Biochemist: The target is the quinol monooxygenase YgiN: MSSPDTVHLGYLVRFEARPEHAEEFGRLLGGAALDLARAEEGTTVWFPLRLGPTTFGVFDAFPDEDARQAHLHGRIRDLLRAEGPRLLAAPVEVLPVDVLGAKLPTGESVTVL

The starting binder is a nanobody: QGQLVESGGGLVQPGGSLRLSCADAGSRFGGYDRGWYRQAPGKERELVARITTNGDTEYADFVKGRFTISRDNAKSTLYLQMNSLKPEDTAMYYCAKEEPINYFDERIYWGQGTRVTVSA

Here is the predicted structure of the unmutated complex.
Amino acid sequence: MSSPDTVHLGYLVRFEARPEHAEEFGRLLGGAALDLARAEEGTTVWFPLRLGPTTFGVFDAFPDEDARQAHLHGRIRDLLRAEGPRLLAAPVEVLPVDVLGAKLPTGESVTVL
Amino acid sequence: QGQLVESGGGLVQPGGSLRLSCADAGSRFGGYDRGWYRQAPGKERELVARITTNGDTEYADFVKGRFTISRDNAKSTLYLQMNSLKPEDTAMYYCAKEEPINYFDERIYWGQGTRVTVSA
Repeated sequence: MSSPDTVHLGYLVRFEARPEHAEEFGRLLGGAALDLARAEEGTTVWFPLRLGPTTFGVFDAFPDEDARQAHLHGRIRDLLRAEGPRLLAAPVEVLPVDVLGAKLPTGESVTVL
Repeated sequence: QGQLVESGGGLVQPGGSLRLSCADAGSRFGGYDRGWYRQAPGKERELVARITTNGDTEYADFVKGRFTISRDNAKSTLYLQMNSLKPEDTAMYYCAKEEPINYFDERIYWGQGTRVTVSA
């Protein structure tokens, strides 16, 4: 197997897009934001999600608080602060979660601490 | 959160210098944006200087090159070198650590403050 990546901290993030901007916001999360997440070594998982017609989310997880803080100080923050006031209808909501385990495709792994 | 401890304030004459220090026990020091704020009597707390995790700095307009923010990661200490002090600089000076809660919001942790008084 490849080197294990670990997670300890997990979060569910909820975004409510303005109805007239929902498709643009979805493209932002699944495009530019996801590309930035892929470049972040400490961001073990970052799943952008569509939860409804105007509701979006992210499930992400990190090996420790330092890695999460690096993510939150990173370029995705800059992108969302630049575009969010125009695209979003409500404040972002964040729910910390305990990651209880992971199942990934064969040949990939995440170690849950 | 009482983990930020400022020191170095005091009484100084106009034109004088002070160096403020802020020790941060119990955190990843270089991994947070940090800053100095001040609050004069009857005024709102205002940014003085800020340093990002990448080392970029930002100064309020009133600083005009008189103050320099810096950090020493090995000592987990933030500094503000204050030169050419004016009576208008009289205020309580606060160390701040910015901890993002999410992409848009952050919690700011404040120290207790150190008083700077500039008077003849």

Where do they meet?

Structural biologist: Mostly along the target's helical stretch from D66 to R81. Numbering is sequential along each chain, with no antibody scheme. The binder's CDR3 loop puts Y103 and F104 against largely hydrophobic surface, while its D33 and E106 form salt bridges with target R77 and R81, respectively. All structures and outcomes here are model predictions, so experiments could differ.

Biochemist: Each trial alters the binder and is compared with the baseline, the best design so far. Would you expect E99->V to loosen its hold?

Structural biologist: Yes, it is predicted to loosen, so the baseline stays. Binder E99 sits near the like charge of target E65, yet the valine variant has no reliable pose. The contacts don't explain the loss.

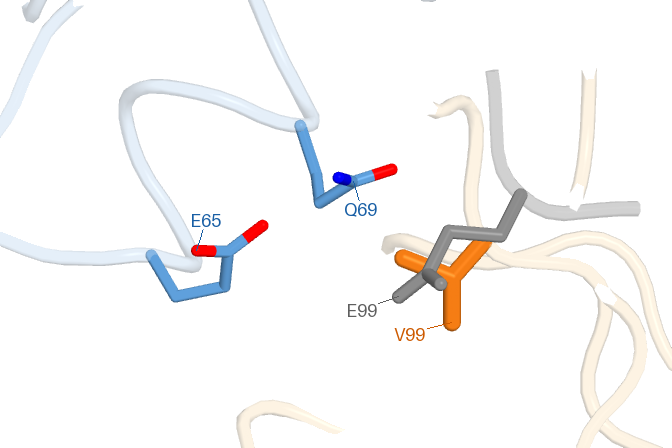
E99->V near target E65 and Q69, with the old side chain gray, the new one orange and target residues blue. In every panel, a dashed line is a polar contact in that particular model; the text follows the consensus of the predictions, so the two can differ.

Biochemist: Is Y103->Q an improvement or a regression?

Structural biologist: A predicted regression, and it is dropped. Binder Y103 nestles among target F15, H71, L72, I76, R77 and L80, and hydrogen-bonds to W46 and H71. With glutamine, no convincing pose emerges. A flexible amide probably cannot fill the pocket as the ring does.

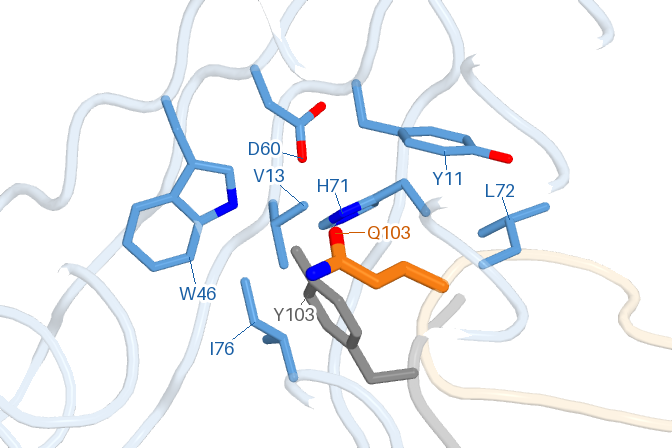
Y103->Q among target residues including W46, H71, L72 and I76.

Biochemist: If the baseline acquires P100->A, which way does binding move?

Structural biologist: Sharply upward in the prediction, making this the new baseline. In CDR3, alanine keeps the backbone hydrogen bond to target Q69 and the packing against L72, but leaves H73. Binder G31 gains a backbone bond to target A70, while binder R28 and D33 each lose a hydrogen bond. Removing proline's rigid ring may let the loop settle more comfortably.

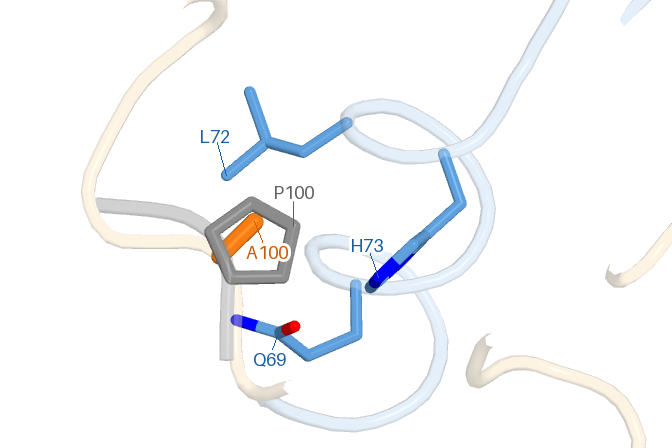
P100->A beside target Q69, L72 and H73.

Biochemist: What is your best estimate for A100->L: stronger, weaker or preserved binding?

Structural biologist: Much weaker, by this estimate, so alanine stays. It fits against target L72, whereas the leucine variant cannot be placed with confidence. There may be too little room for a larger side chain.

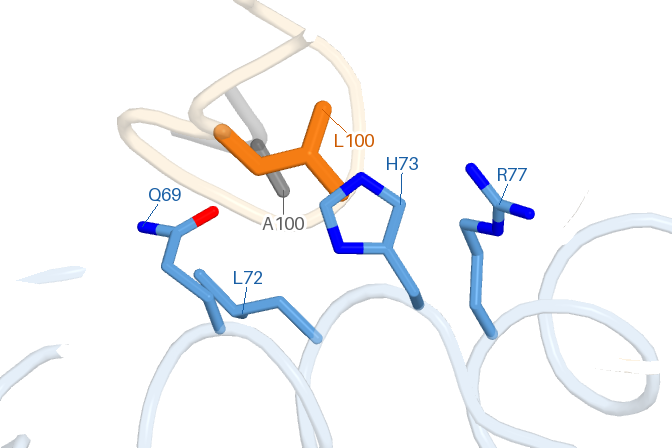
A100->L beside target Q69, L72, H73 and R77.

Biochemist: Is Y103->F with E106->D an upgrade?

Structural biologist: No, it's a large predicted downgrade, and neither is kept. Without the hydroxyl, binder F103 loses the hydrogen bonds to target W46 and H71, along with the F15 contact. Binder D106 still pairs with target R81. That points toward the hydroxyl, though the swaps aren't separated.

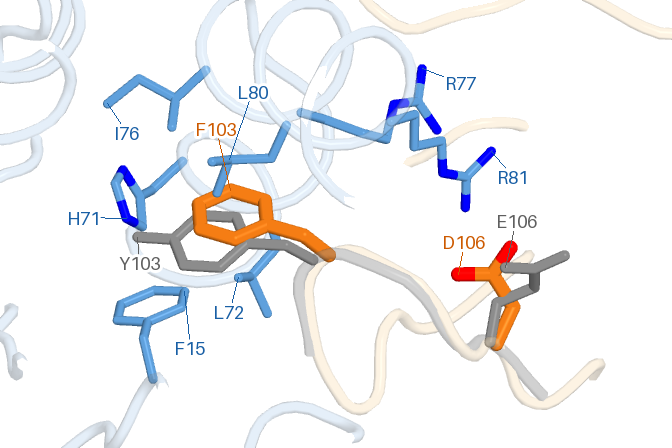
Y103->F and E106->D with target residues including F15, H71, R77 and R81.

Biochemist: Would you expect R28->N, G31->I and N54->F together to loosen the hold?

Structural biologist: No, the modelled hold tightens, and all three enter the baseline. In CDR1, N28 only grazes target D66, where arginine packs, but I31 now covers D66 and A70. In CDR2, F54 lies against target G74 and R75, where asparagine makes little contact. Binder D56 also gains a salt bridge to target R75. Added nonpolar packing plausibly helps, but no single swap can take the credit.

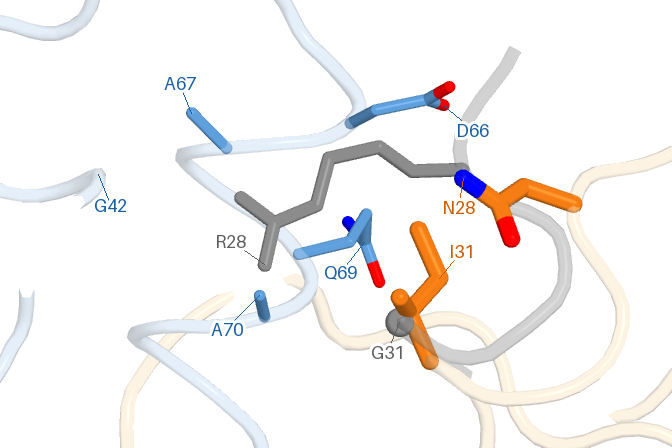
G31->I and R28->N near target D66, A67, Q69 and A70.

Biochemist: Is I31->S an improvement or a regression?

Structural biologist: Neither; it is predicted to perform on par, so isoleucine stays. Serine still touches target A70 and trades packing against D66 for a hydrogen bond to its backbone. Binder N28 and Y32 also gain bonds to target D66, while binder D56 loses its salt bridge. The gains and losses may cancel.

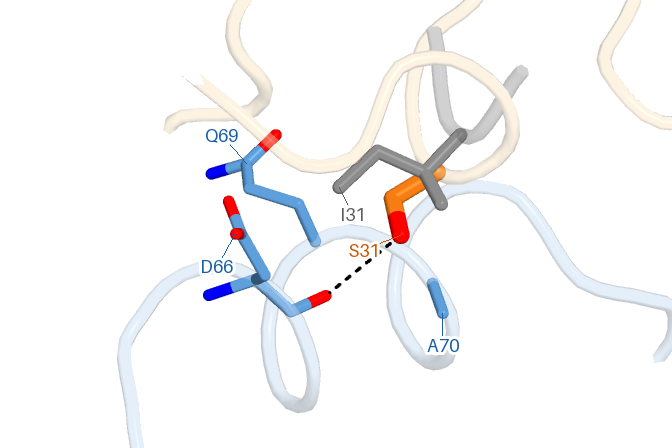
I31->S beside target D66, Q69 and A70.

Biochemist: Suppose the baseline acquires E98->M and E99->V. Where does binding go?

Structural biologist: Upward, the model predicts, and both are carried forward. Before and after, binder position 98 bonds to target H73 through its backbone, and position 99 just brushes target Q69. Binder F104 loses a backbone bond to target R81, and binder R50 comes near the like charges of target R77 and R81, so the contacts don't explain the gain. E99->V alone fares worse in the starting design, so either its partner swap or the changed background matters.

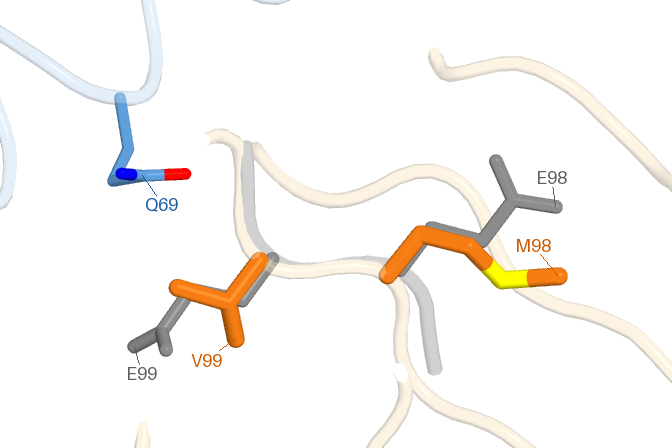
E98->M and E99->V near target Q69.

Biochemist: Do you estimate that D56->S with Y103->L strengthens, weakens or preserves binding?

Structural biologist: Weakens, by this estimate, so the baseline stands. Binder S56 loses a marginal contact with target R75. Binder L103 still meets target L72 and R77, but gives up F15, I76, L80 and the bonds to W46 and H71. Hydrophobicity alone seems insufficient in this pocket, though either swap may contribute.

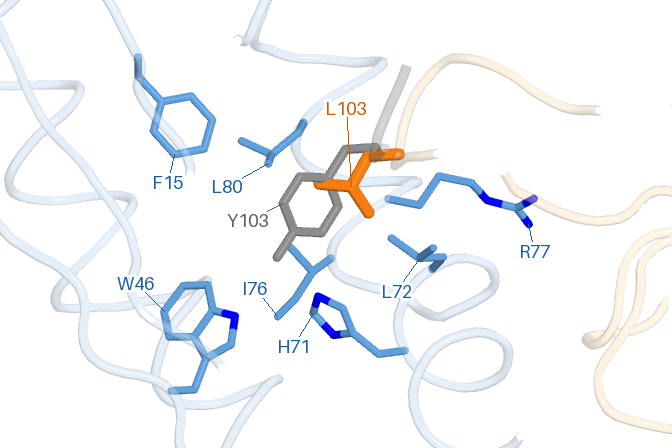
Y103->L among target residues including F15, W46, L72 and R77.

Biochemist: Is the combination of I31->R, M98->L and I101->T an upgrade?

Structural biologist: No, it's a steep computed downgrade, and none is kept. All three positions retain their contacts, with binder R31 still against target D66 and A70. Binder R50 even moves clear of the target's arginines. The contacts offer no clear cause.

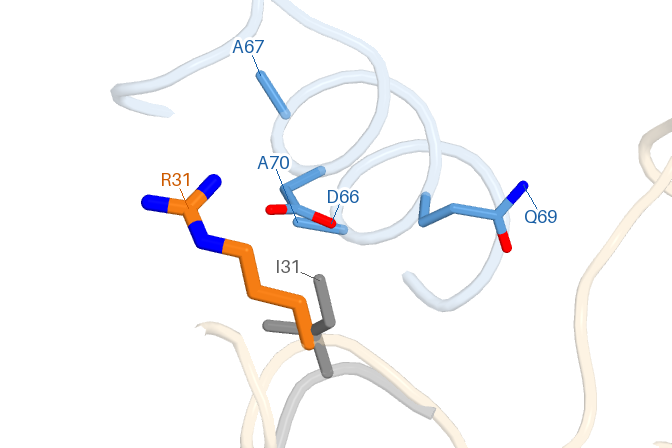
I31->R beside target D66, A67, Q69 and A70.

Biochemist: Would F54->Y, I101->Q and F104->Q loosen the hold?

Structural biologist: Yes, it is expected to loosen greatly, and they are dropped. Binder Y54 adds a hydrogen bond to target D78, but binder Q101 loses the backbone bond to target R68. Binder F104 rests on target L80, R81, L88 and V92, whereas glutamine only skims that area. Binder Y103 also loses target F15 and W46. The two polar replacements may unseat CDR3.

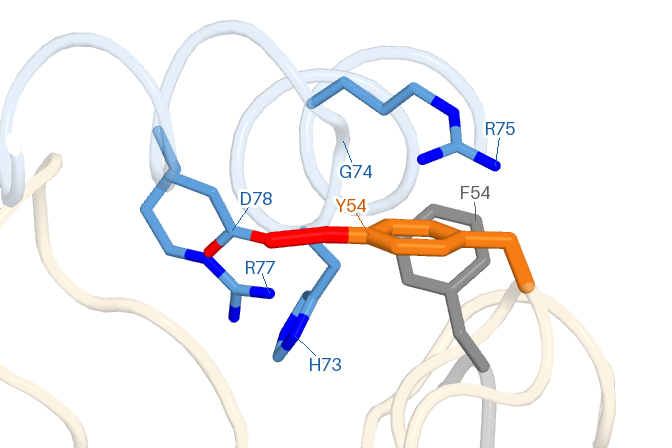
F54->Y near target G74, R75 and D78.

Biochemist: Does M98->Y with I101->W count as an improvement or a regression?

Structural biologist: A predicted regression, leaving the baseline as it is. The backbone bonds to target H73 and R68 persist, and neither ring gains packing. The extra bulk may be awkward to accommodate, but the contacts don't settle it.

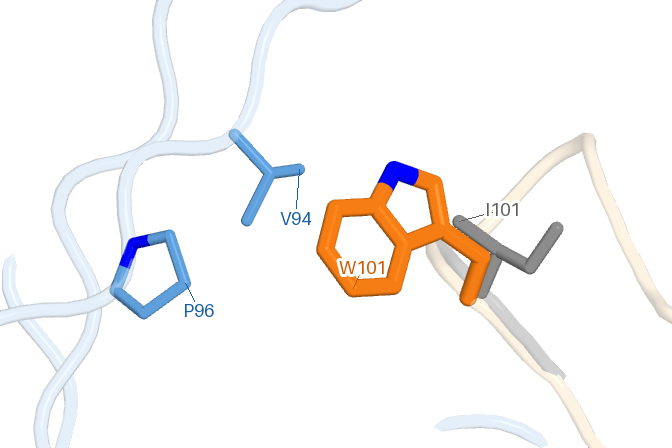
I101->W near target V94 and P96.

Biochemist: With D33->P, N102->Y and F104->H, which direction would binding move?

Structural biologist: Far downward in the prediction, so none is adopted. The variant has no dependable pose. Proline cannot replace binder D33's salt bridge to target R77, and the other swaps alter residues that lie against target V92. Any of them could be responsible.

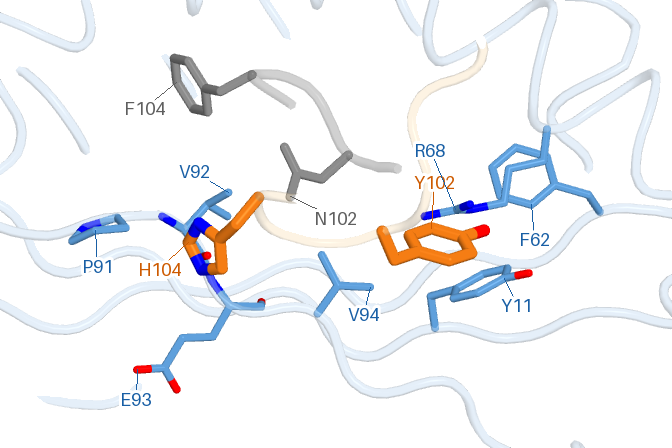
N102->Y and F104->H, laid onto the baseline's pose, near target R68, P91, V92 and V94.

Biochemist: What is your estimate for F54->E with V99->H?

Structural biologist: Much weaker predicted binding, and both are dropped. Again the placement is uncertain. Glutamate might seem suited to target R75, but it removes the ring lying over G74 and R75. Histidine also adds bulk near target Q69, so the cause remains open.

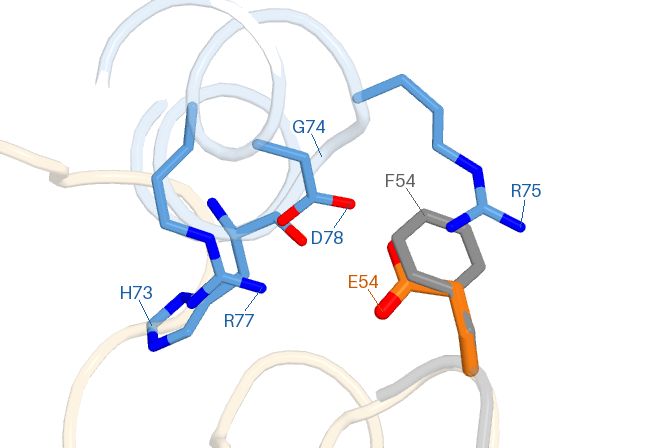
F54->E, laid onto the baseline's pose, near target G74, R75, R77 and D78.

Biochemist: Is D33->E with F104->E an upgrade?

Structural biologist: No, it's a large modelled downgrade, so the baseline holds. Binder E33 forms salt bridges with both target R77 and R81. However, binder E104 leaves target L80, R81 and L88 for P91 and V92, and binder N102 loses its packing. A carboxylate probably suits that leucine patch poorly.

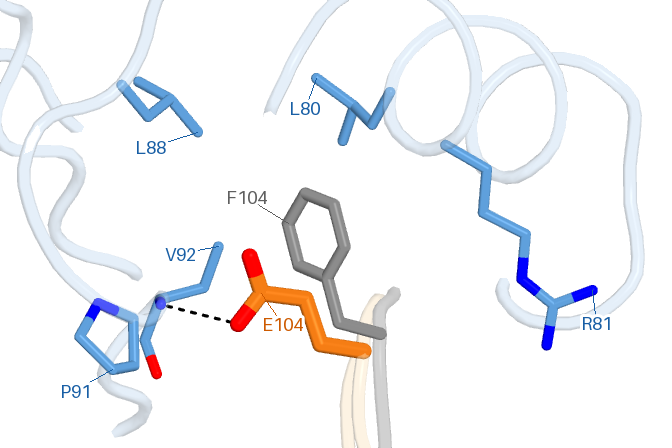
F104->E with target L80, R81, L88, P91 and V92.

Biochemist: Would you expect Y103->V to loosen the hold?

Structural biologist: Yes, the computed hold loosens, and tyrosine stays. Valine keeps target R77, L80 and the backbone bond to R81, but loses F15, W46, H71, L72 and I76. It appears too short to fill the pocket, and it has no hydroxyl to offer.

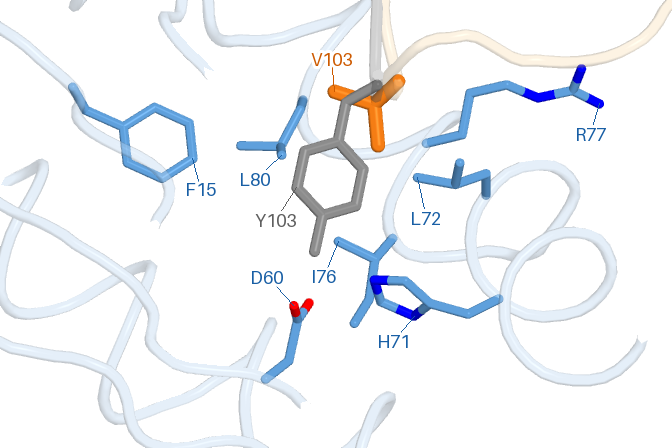
Y103->V among target residues including F15, H71, R77 and L80.

Biochemist: Is N28->R with A100->P an improvement or a regression?

Structural biologist: A large predicted regression, and neither reversion is kept. Binder R28 forms a salt bridge with target D66. Proline packs against target Q69, L72 and H73, but lacks alanine's backbone bond to Q69, and binder I31 and T53 lose contacts with target H73. This fits the earlier preference for alanine, though proline isn't isolated here.

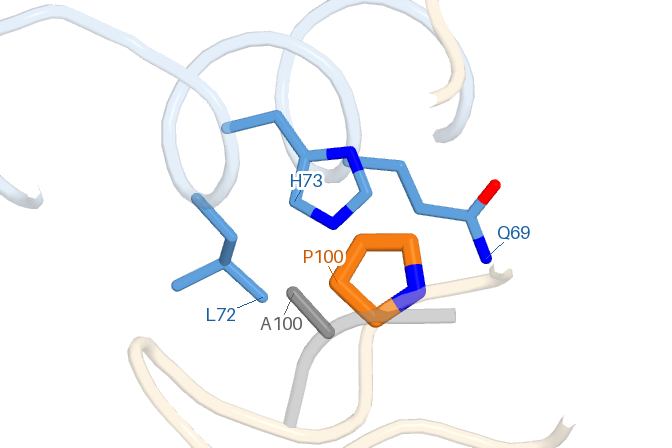
A100->P beside target Q69, L72 and H73.

Biochemist: Which design comes out best overall?

Structural biologist: The one carrying R28->N, G31->I, N54->F, E98->M, E99->V and P100->A. It is predicted to bind far better than the start, with a confidently modelled interface. Its sequence is: QGQLVESGGGLVQPGGSLRLSCADAGSNFGIYDRGWYRQAPGKERELVARITTFGDTEYADFVKGRFTISRDNAKSTLYLQMNSLKPEDTAMYYCAKMVAINYFDERIYWGQGTRVTVSA

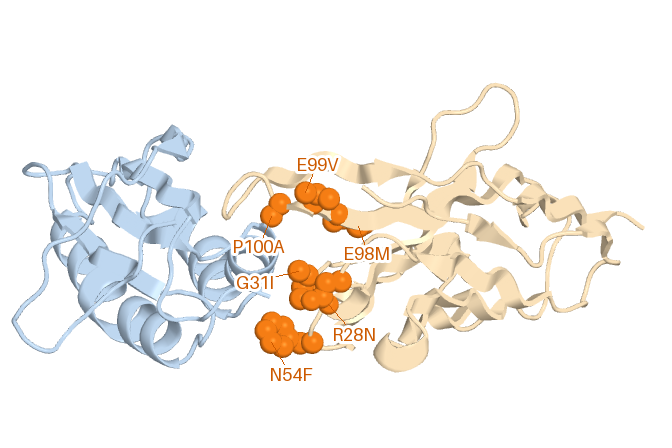
The final complex, with the target pale blue, the binder pale orange and side chains that differ from the start as orange spheres.

Biochemist: So what does this target want from a binder?

Structural biologist: The predictions favor tyrosine at binder position 103, with its ring in the hydrophobic pocket and its hydroxyl reaching target W46 and H71. They also favor phenylalanine at binder 104, over target L80, L88 and V92, and a small alanine at binder 100 against target L72.

Around that core, they favor binder D33 opposite target R77 and binder F54 over target G74 and R75, although these, like F104, are judged only from combined swaps. Binder M98 and V99 are supported as a pair, and position 31 accepts isoleucine or serine.

They disfavor smaller replacements at binder 103, proline or leucine at 100, and combinations that put polar residues at 104. In these models, an extra salt bridge or hydrogen bond does not make up for disturbing the fit of CDR3.